The target was the formate dehydrogenase accessory sulfurtransferase FdhD, from Chloroflexota.

Target sequence: MDVWLERDIEIPALRIVTSGCSGGTTFEDVLGVHHRVESNLRITPQQVTALMAALSRAAVLYKRAGGMHTAALAEAEDEVRLVCTAEDVGRHNTLDKIAGACLRGGQPMRDRILMTSGRVSSEMVNKVARMGVPIVISPTSPTSLSVQLARAWGITLIGYTRRRSFRVFAAAERIVGDGG

Starting minibinder sequence: MTSEEFYKKAEENGISEDVADFVFQRAYFEYGLFDDDADEPILSKEELIDLISKNYGIDKETLKKILGI

In silico complex, binder last:
Amino acid sequence: MDVWLERDIEIPALRIVTSGCSGGTTFEDVLGVHHRVESNLRITPQQVTALMAALSRAAVLYKRAGGMHTAALAEAEDEVRLVCTAEDVGRHNTLDKIAGACLRGGQPMRDRILMTSGRVSSEMVNKVARMGVPIVISPTSPTSLSVQLARAWGITLIGYTRRRSFRVFAAAERIVGDGG
Amino acid sequence: MTSEEFYKKAEENGISEDVADFVFQRAYFEYGLFDDDADEPILSKEELIDLISKNYGIDKETLKKILGI
Repeated sequence: MDVWLERDIEIPALRIVTSGCSGGTTFEDVLGVHHRVESNLRITPQQVTALMAALSRAAVLYKRAGGMHTAALAEAEDEVRLVCTAEDVGRHNTLDKIAGACLRGGQPMRDRILMTSGRVSSEMVNKVARMGVPIVISPTSPTSLSVQLARAWGITLIGYTRRRSFRVFAAAERIVGDGG
Repeated sequence: MTSEEFYKKAEENGISEDVADFVFQRAYFEYGLFDDDADEPILSKEELIDLISKNYGIDKETLKKILGI
């Protein structure tokens, strides 16, 4: 149960979770006023695993040097399609690269899906929120704080993604198809 | 072993989260650890351990312990 945060207190942790902005920009300037992601995007469980498989294929191509994280922005209409991919030694930097590529290429990030090869942190959820991306998929456990933020900001957070299973930590309404 | 348990063991053995993430990626993508339905692994257990030890400077006994293999 998420009893804690969004009804009764400001979120002071937002200033902490954007630690990468310490270089002279206030957290308020970086975070902006509207953190909640609004999207009618829906995907199926089969699309979740297909998206992770697509990242897995991309990660194999880019991991030959070792020490690299991979992220991809995708759409899932009739078939999954990678809009762009990014690799970096820093998992958080992969999101900055995706945002930059989309901005340069005129590609919207709203109503799309982000997949990452690494563990989702609170800083990553903050970046996802700023990008307007409603769904994040990872092969492993997210951090406890990332789950809290994803719930507060209406971001579908998926972890433990395997070939035939995954766990939804936040905003599960975006995953459709009979789950029961 | 869950990946959450892996990150906890890695931390207890002095491995940073960033390095632990690289170890997880190799185990997951190259060996199929943490994925019960993975296809035939690209690397053997020994190859995975050797690769990670060489690339990240983690001794092999620690790797076996934190990966549960």

All structures and binding effects here were computed, and only experiments could confirm them.

## Design 1: Y7→H

We begin in the binder's first helix, where Y7→H lowered predicted affinity. The tyrosine had rested against the target's R119 and T140, and with histidine the complex could not be modelled reliably. The smaller ring may have covered that surface less well. The starting sequence remained the incumbent, our best design so far.

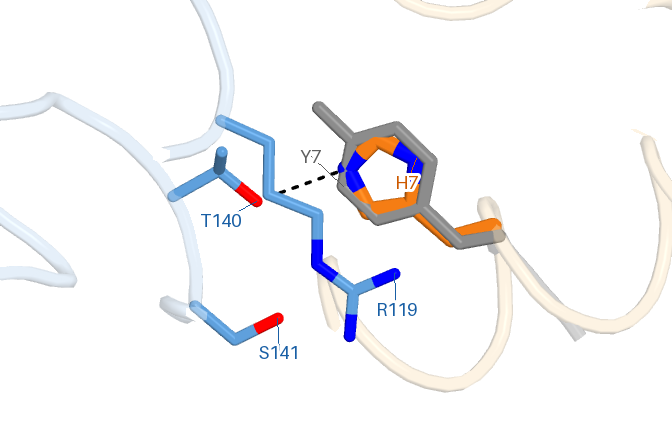
Y7→H beside target R119, T140 and S141, with the old side chain in gray, the new one in orange and target residues in blue. Each close-up shows one of several predicted models, with close polar atoms joined by dashes; the description keeps to bonds found in a majority of the models.

## Design 2: Y28→W

In the second helix, Y28→W was computed to be unfavorable and was dropped. Tyrosine had lain against the target's P139 and hydrogen-bonded to the backbone of T161. Tryptophan gave no dependable binding geometry, so we can only infer that its bulkier ring, lacking a hydroxyl, fitted poorly.

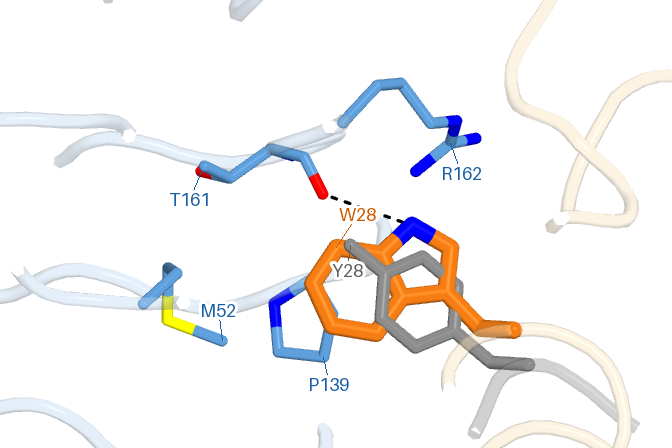
Y28→W with target M52, P139, T161 and R162.

## Design 3: F22→Q and D50→E

Pairing F22→Q in the second helix with D50→E in the third left predicted affinity about the same. Phenylalanine had covered the target's G67, M68, H69 and V89. Glutamine retained G67 and hydrogen-bonded to the V89 backbone, perhaps offsetting the lost packing. Neither residue at binder position 50 engaged the target consistently. The incumbent stayed.

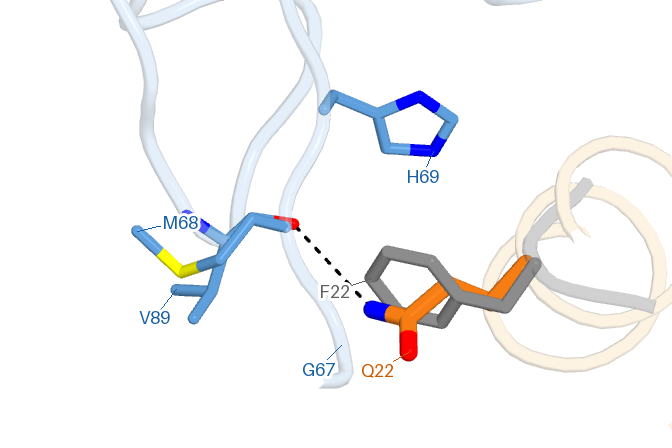
F22→Q with target G67, M68, H69 and V89.

## Design 4: T2→D

Near the binder's amino terminus, T2→D raised predicted affinity. Threonine had only grazed the target's Y160, whereas aspartate lay against it and formed a hydrogen bond. A carboxylate is a good acceptor for a tyrosine hydroxyl, which plausibly explains the gain. This design became the incumbent.

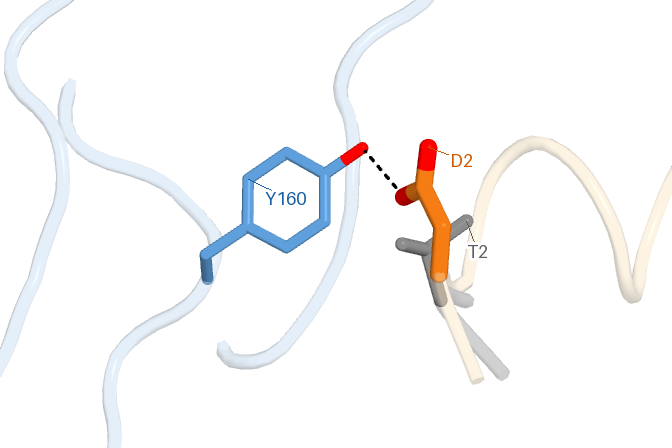
T2→D with target Y160.

## Design 5: S3→E and Q25→L

Together, S3→E in the first helix and Q25→L in the second were computed to be strongly unfavorable. Serine had hydrogen-bonded to the target's T140 and S141, and glutamine to H69 and S117. The edited binder could not be placed with confidence. Glutamate may have been too long, and leucine has no side-chain hydrogen bonding to offer, but either edit could have been responsible. Both were discarded.

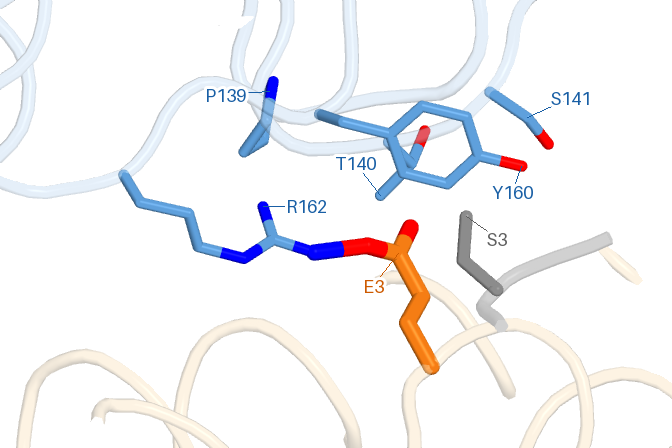
S3→E with target P139, T140, S141, Y160 and R162.

## Design 6: R26→Y

The edit R26→Y, in the second helix, was computed to be roughly neutral. Arginine had hydrogen-bonded to the backbone of the target's A65. Tyrosine bonded instead to the backbones of Y62 and G67 and leaned on Y62, while the binder's D21 lost its hydrogen bond to target H69. These exchanges apparently balanced, and the incumbent stood.

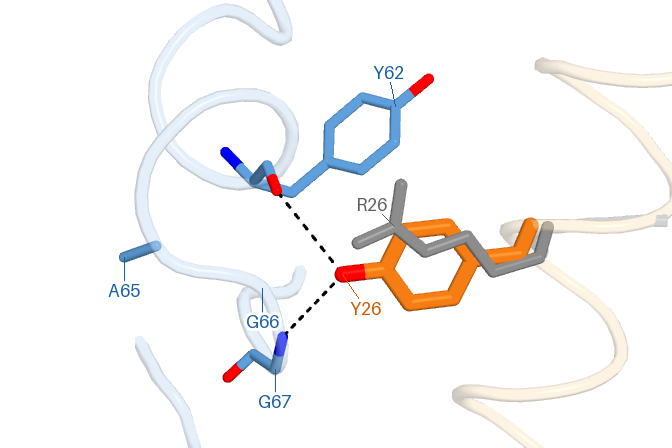
R26→Y with target Y62, A65, G66 and G67.

## Design 7: Q25→F

With Q25→F alone, predicted affinity was much lower. The glutamine amide had hydrogen-bonded to the target's H69 and S117, with the side chain nestled against Y62 and S117. Phenylalanine yielded no trustworthy model of the complex. A large nonpolar ring probably suited this polar site badly, and we kept the glutamine.

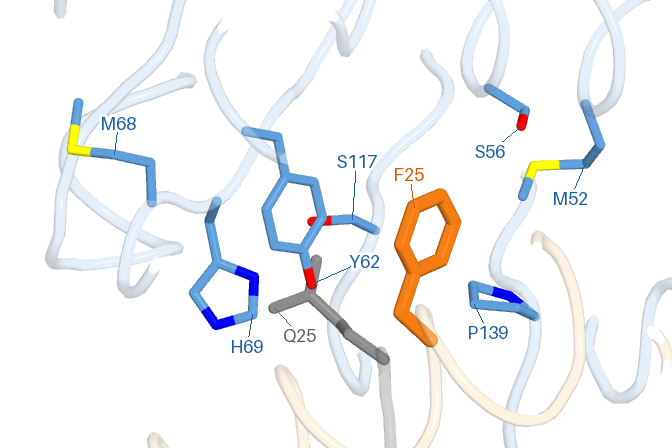
Q25→F with target M52, S56, Y62, M68, H69, S117 and P139.

## Design 8: Y28→L

Back at binder position 28, Y28→L lowered predicted affinity and was set aside. Leucine touched the target's R162 but gave up both the P139 packing and the T161 backbone bond. The binder's D2 and D21 also lost hydrogen bonds, to target Y160 and H69 respectively. Taken with the tryptophan result, this suggested that tyrosine's particular shape and hydroxyl mattered.

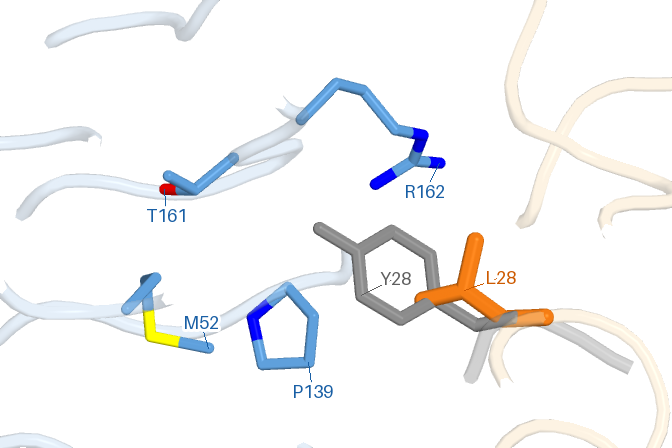
Y28→L with target M52, P139, T161 and R162.

## Design 9: F22→V and D36→W

The combination of F22→V and the loop edit D36→W was computed to be unfavorable. Valine reached only the target's G67, leaving behind M68, H69 and V89, and it could not offer glutamine's hydrogen bonding in exchange. Binder position 36 had no lasting contact before or after. Lost packing was a plausible cause, although the edits were not separated, and neither was kept.

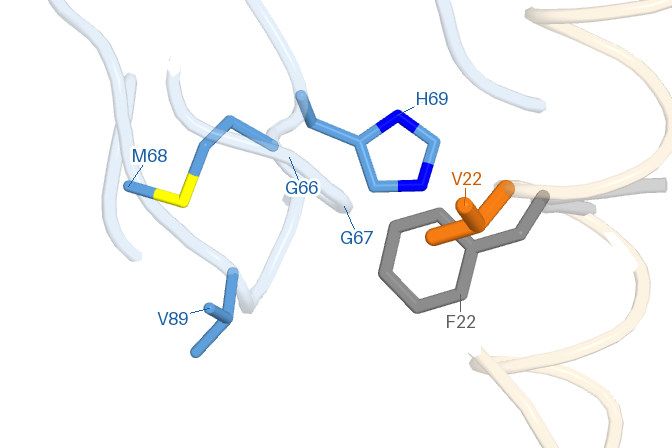
F22→V with target G66, G67, M68, H69 and V89.

## Design 10: D35→Q

For D35→Q, in the loop following the second helix, predicted affinity was much higher. Both side chains lay against the target's R162 and R163 and hydrogen-bonded to the R163 backbone, so their own contacts did not explain the gain. The difference appeared next door, where the binder's D36 now met target R162 and R164 and bonded to the R164 backbone. The longer, neutral glutamine may have let this acidic loop settle more closely along the arginines. This became the new incumbent.

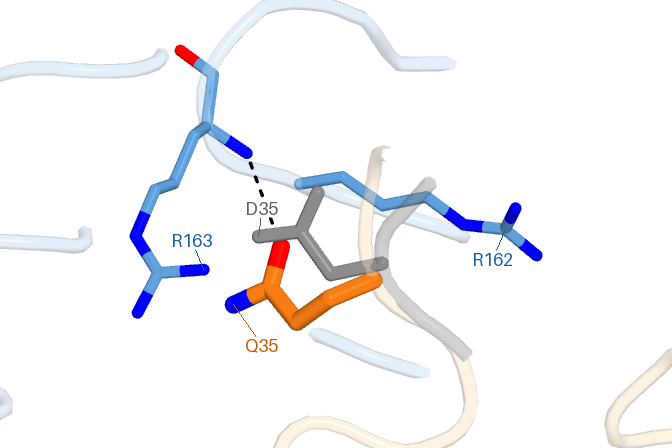
D35→Q with target R162 and R163.

## Design 11: Q25→M and Q35→D

Combining Q25→M with the reversion Q35→D proved strongly unfavorable in the computation. Methionine lay against the target's Y62 and S117 but lacked glutamine's hydrogen bonds to H69 and S117. With aspartate back at binder position 35, D36 let go of target R162 and R164. The reversion undid a large predicted gain, so methionine's share of the loss was unclear. The incumbent kept both glutamines.

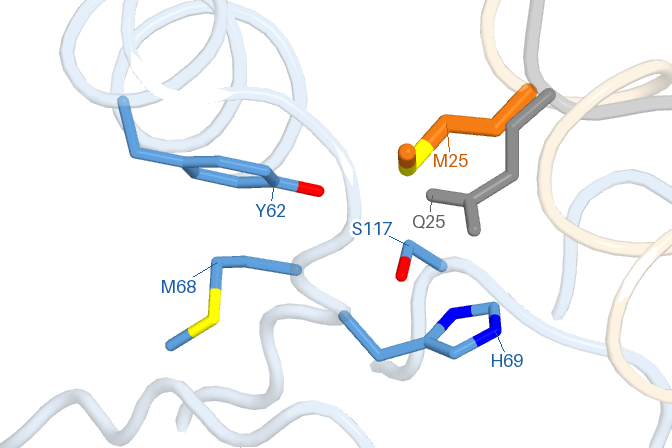
Q25→M with target Y62, M68, H69 and S117.

## Design 12: D21→A

Predicted affinity fell sharply with D21→A, in the second helix. Aspartate had formed a salt bridge with the target's R91, hydrogen-bonded to H69 and the R119 backbone, and sat against G118. Alanine merely brushed H69 and R91. Removing the carboxylate probably left this basic, polar patch without its main partner, so D21 was retained.

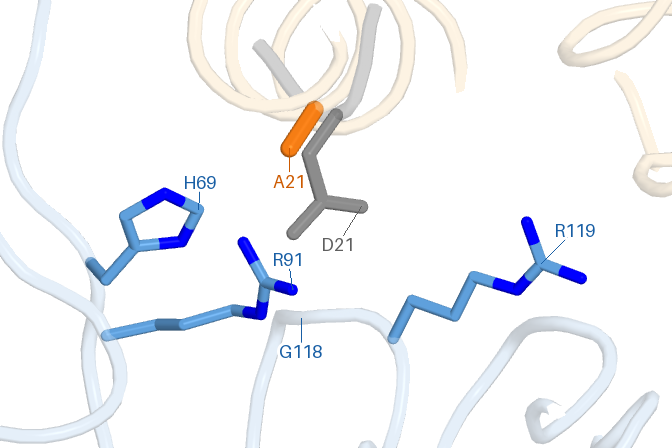
D21→A with target H69, R91, G118 and R119.

## Design 13: R26→Y and E30→F

Made together, R26→Y and E30→F, a helical turn apart, were computed to be favorable. In the incumbent, arginine only skimmed the target's A65 and G66, and glutamate had no persistent partner. Now tyrosine lay along target K63 and hydrogen-bonded to the G67 backbone, while phenylalanine covered V60 and K63. Aromatic rings can pack well against valine and the hydrocarbon stem of lysine.

The earlier neutral result for R26→Y hinted that F30 mattered, but that was in a different background, and E30→F was never tried alone. Both edits entered the incumbent.

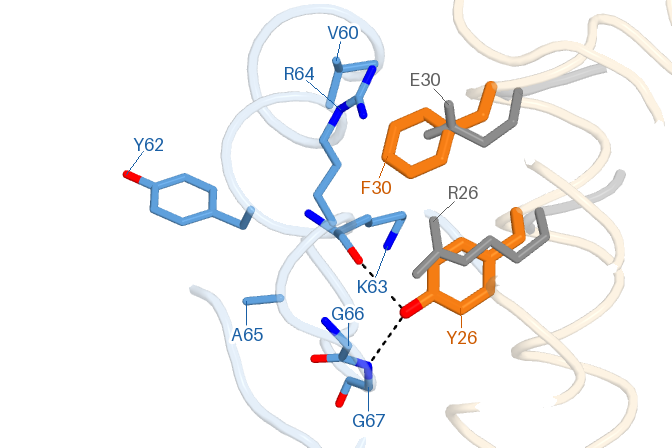
R26→Y and E30→F with target V60, Y62, K63, R64, A65, G66 and G67.

## Design 14: F22→Q

Tried by itself, F22→Q left predicted affinity essentially unchanged. Glutamine gave up the ring's contacts with the target's M68 and V89, stayed against G67 and H69, and hydrogen-bonded to K63, H69 and the G67 backbone. Polar bonds again seemed able to stand in for aromatic packing here. With no clear gain, F22 stayed.

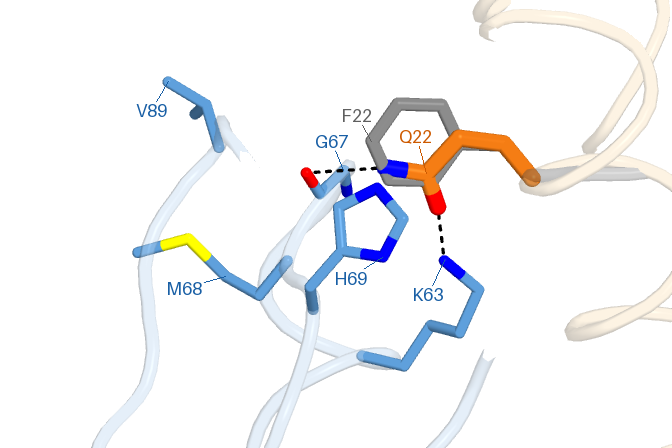
F22→Q with target K63, G67, M68, H69 and V89.

## Design 15: Y7→E

Returning to the first helix, Y7→E gave lower predicted affinity and was not adopted. Glutamate formed a salt bridge with the target's R119 and hydrogen bonds to T140 and S141, but the tyrosine's packing against R119 and T140 disappeared. Meanwhile, the binder's E4 lost its bonds to R119 and S141, and S3 lost its bond to T140. The new acid seemed largely to take over its neighbors' partners at the cost of the ring.

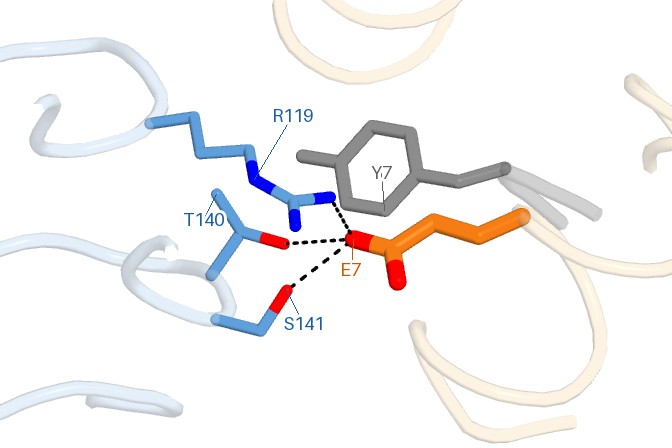
Y7→E with target R119, T140 and S141.

## Design 16: E4→Y

One turn earlier, E4→Y was computed to make little difference. Glutamate had made a salt bridge with the target's R119 and a hydrogen bond to S141, while tyrosine only glanced off those residues and Y160. The contacts did not explain why this loss was tolerated, though exposed salt bridges often contribute little. The incumbent was unchanged.

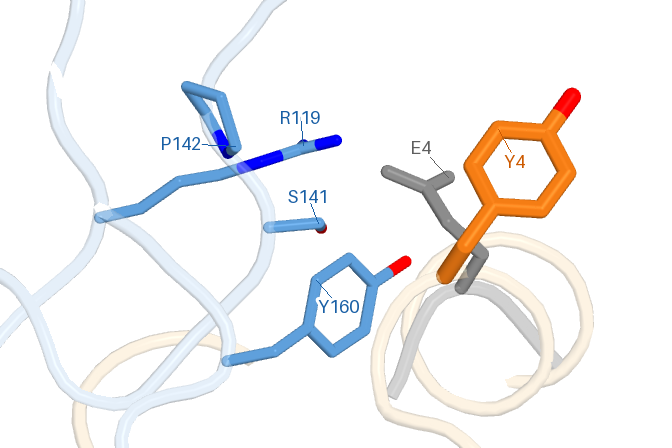
E4→Y with target R119, S141, P142 and Y160.

## Design 17: Y28→F and Q35→M

When Y28→F was joined with Q35→M, predicted affinity was far lower. Phenylalanine preserved the packing against the target's P139 and reached R162, but lost the T161 backbone bond. Methionine made only faint contact with R162 and R163, and the binder's D36 lost its bonds to the R163 and R164 backbones. Each edit removed a polar group that could have helped anchor this region, so neither could be singled out. Both were dropped.

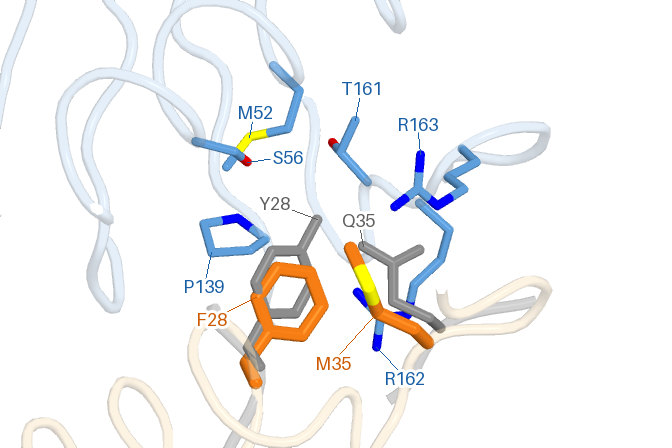
Y28→F and Q35→M with target M52, S56, P139, T161, R162 and R163.

## Design 18: A10→L

The first-helix edit A10→L left predicted affinity about level. Neither alanine nor leucine made sustained contact with the target, so the extra hydrophobic bulk apparently had nothing there to engage. The binder's S3 gained a hydrogen bond to target S141 without evident benefit, and the incumbent remained.

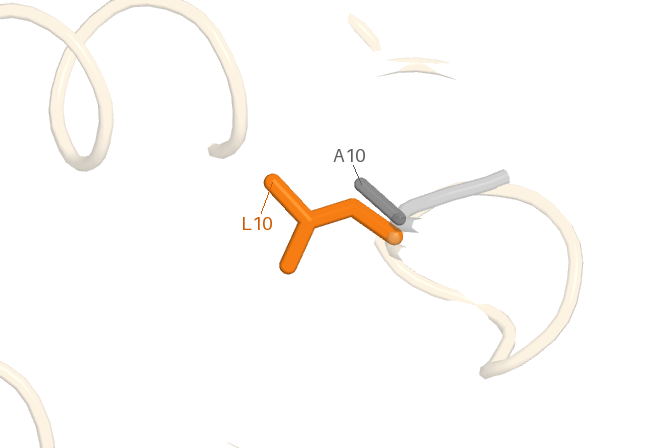
A10→L, with no target residue near enough to be drawn.

## The final design and the target's preferences

The best overall was design 13, which carried T2→D, R26→Y, E30→F and D35→Q. Its interface was modelled with confidence, and its predicted affinity was much higher than that of the starting binder.

Final sequence: MDSEEFYKKAEENGISEDVADFVFQYAYFFYGLFQDDADEPILSKEELIDLISKNYGIDKETLKKILGI

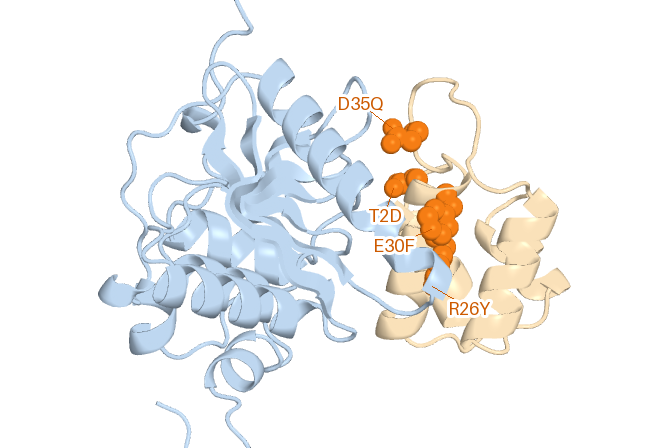
The final complex, with the target in pale blue, the binder in pale orange and side chains that differ from the start as orange spheres.

So what did this target want? The predictions favored a polar core on the binder's second helix: an aspartate at 21 facing target R91 and the R119 backbone, and a glutamine amide at 25 for H69 and S117. Around that core they favored aromatic side chains, with binder Y7 against target R119 and T140, Y28 reaching P139 and the T161 backbone, and the pair Y26 and F30 over K63 and V60. Binder F24 and F29 also contributed packing, but were never edited.

At the edges, the predictions favored an aspartate at binder position 2 for target Y160, and glutamine at 35, beside an acidic loop running along target R162 to R164. Binder position 22 accepted phenylalanine or glutamine, and positions 4 and 10 tolerated the replacements tried.

The changes to avoid, by these predictions, were removing the carboxylate at binder position 21, putting a nonpolar side chain such as phenylalanine at 25, and replacing the tyrosines at 7 and 28, even when the replacement brought a new salt bridge.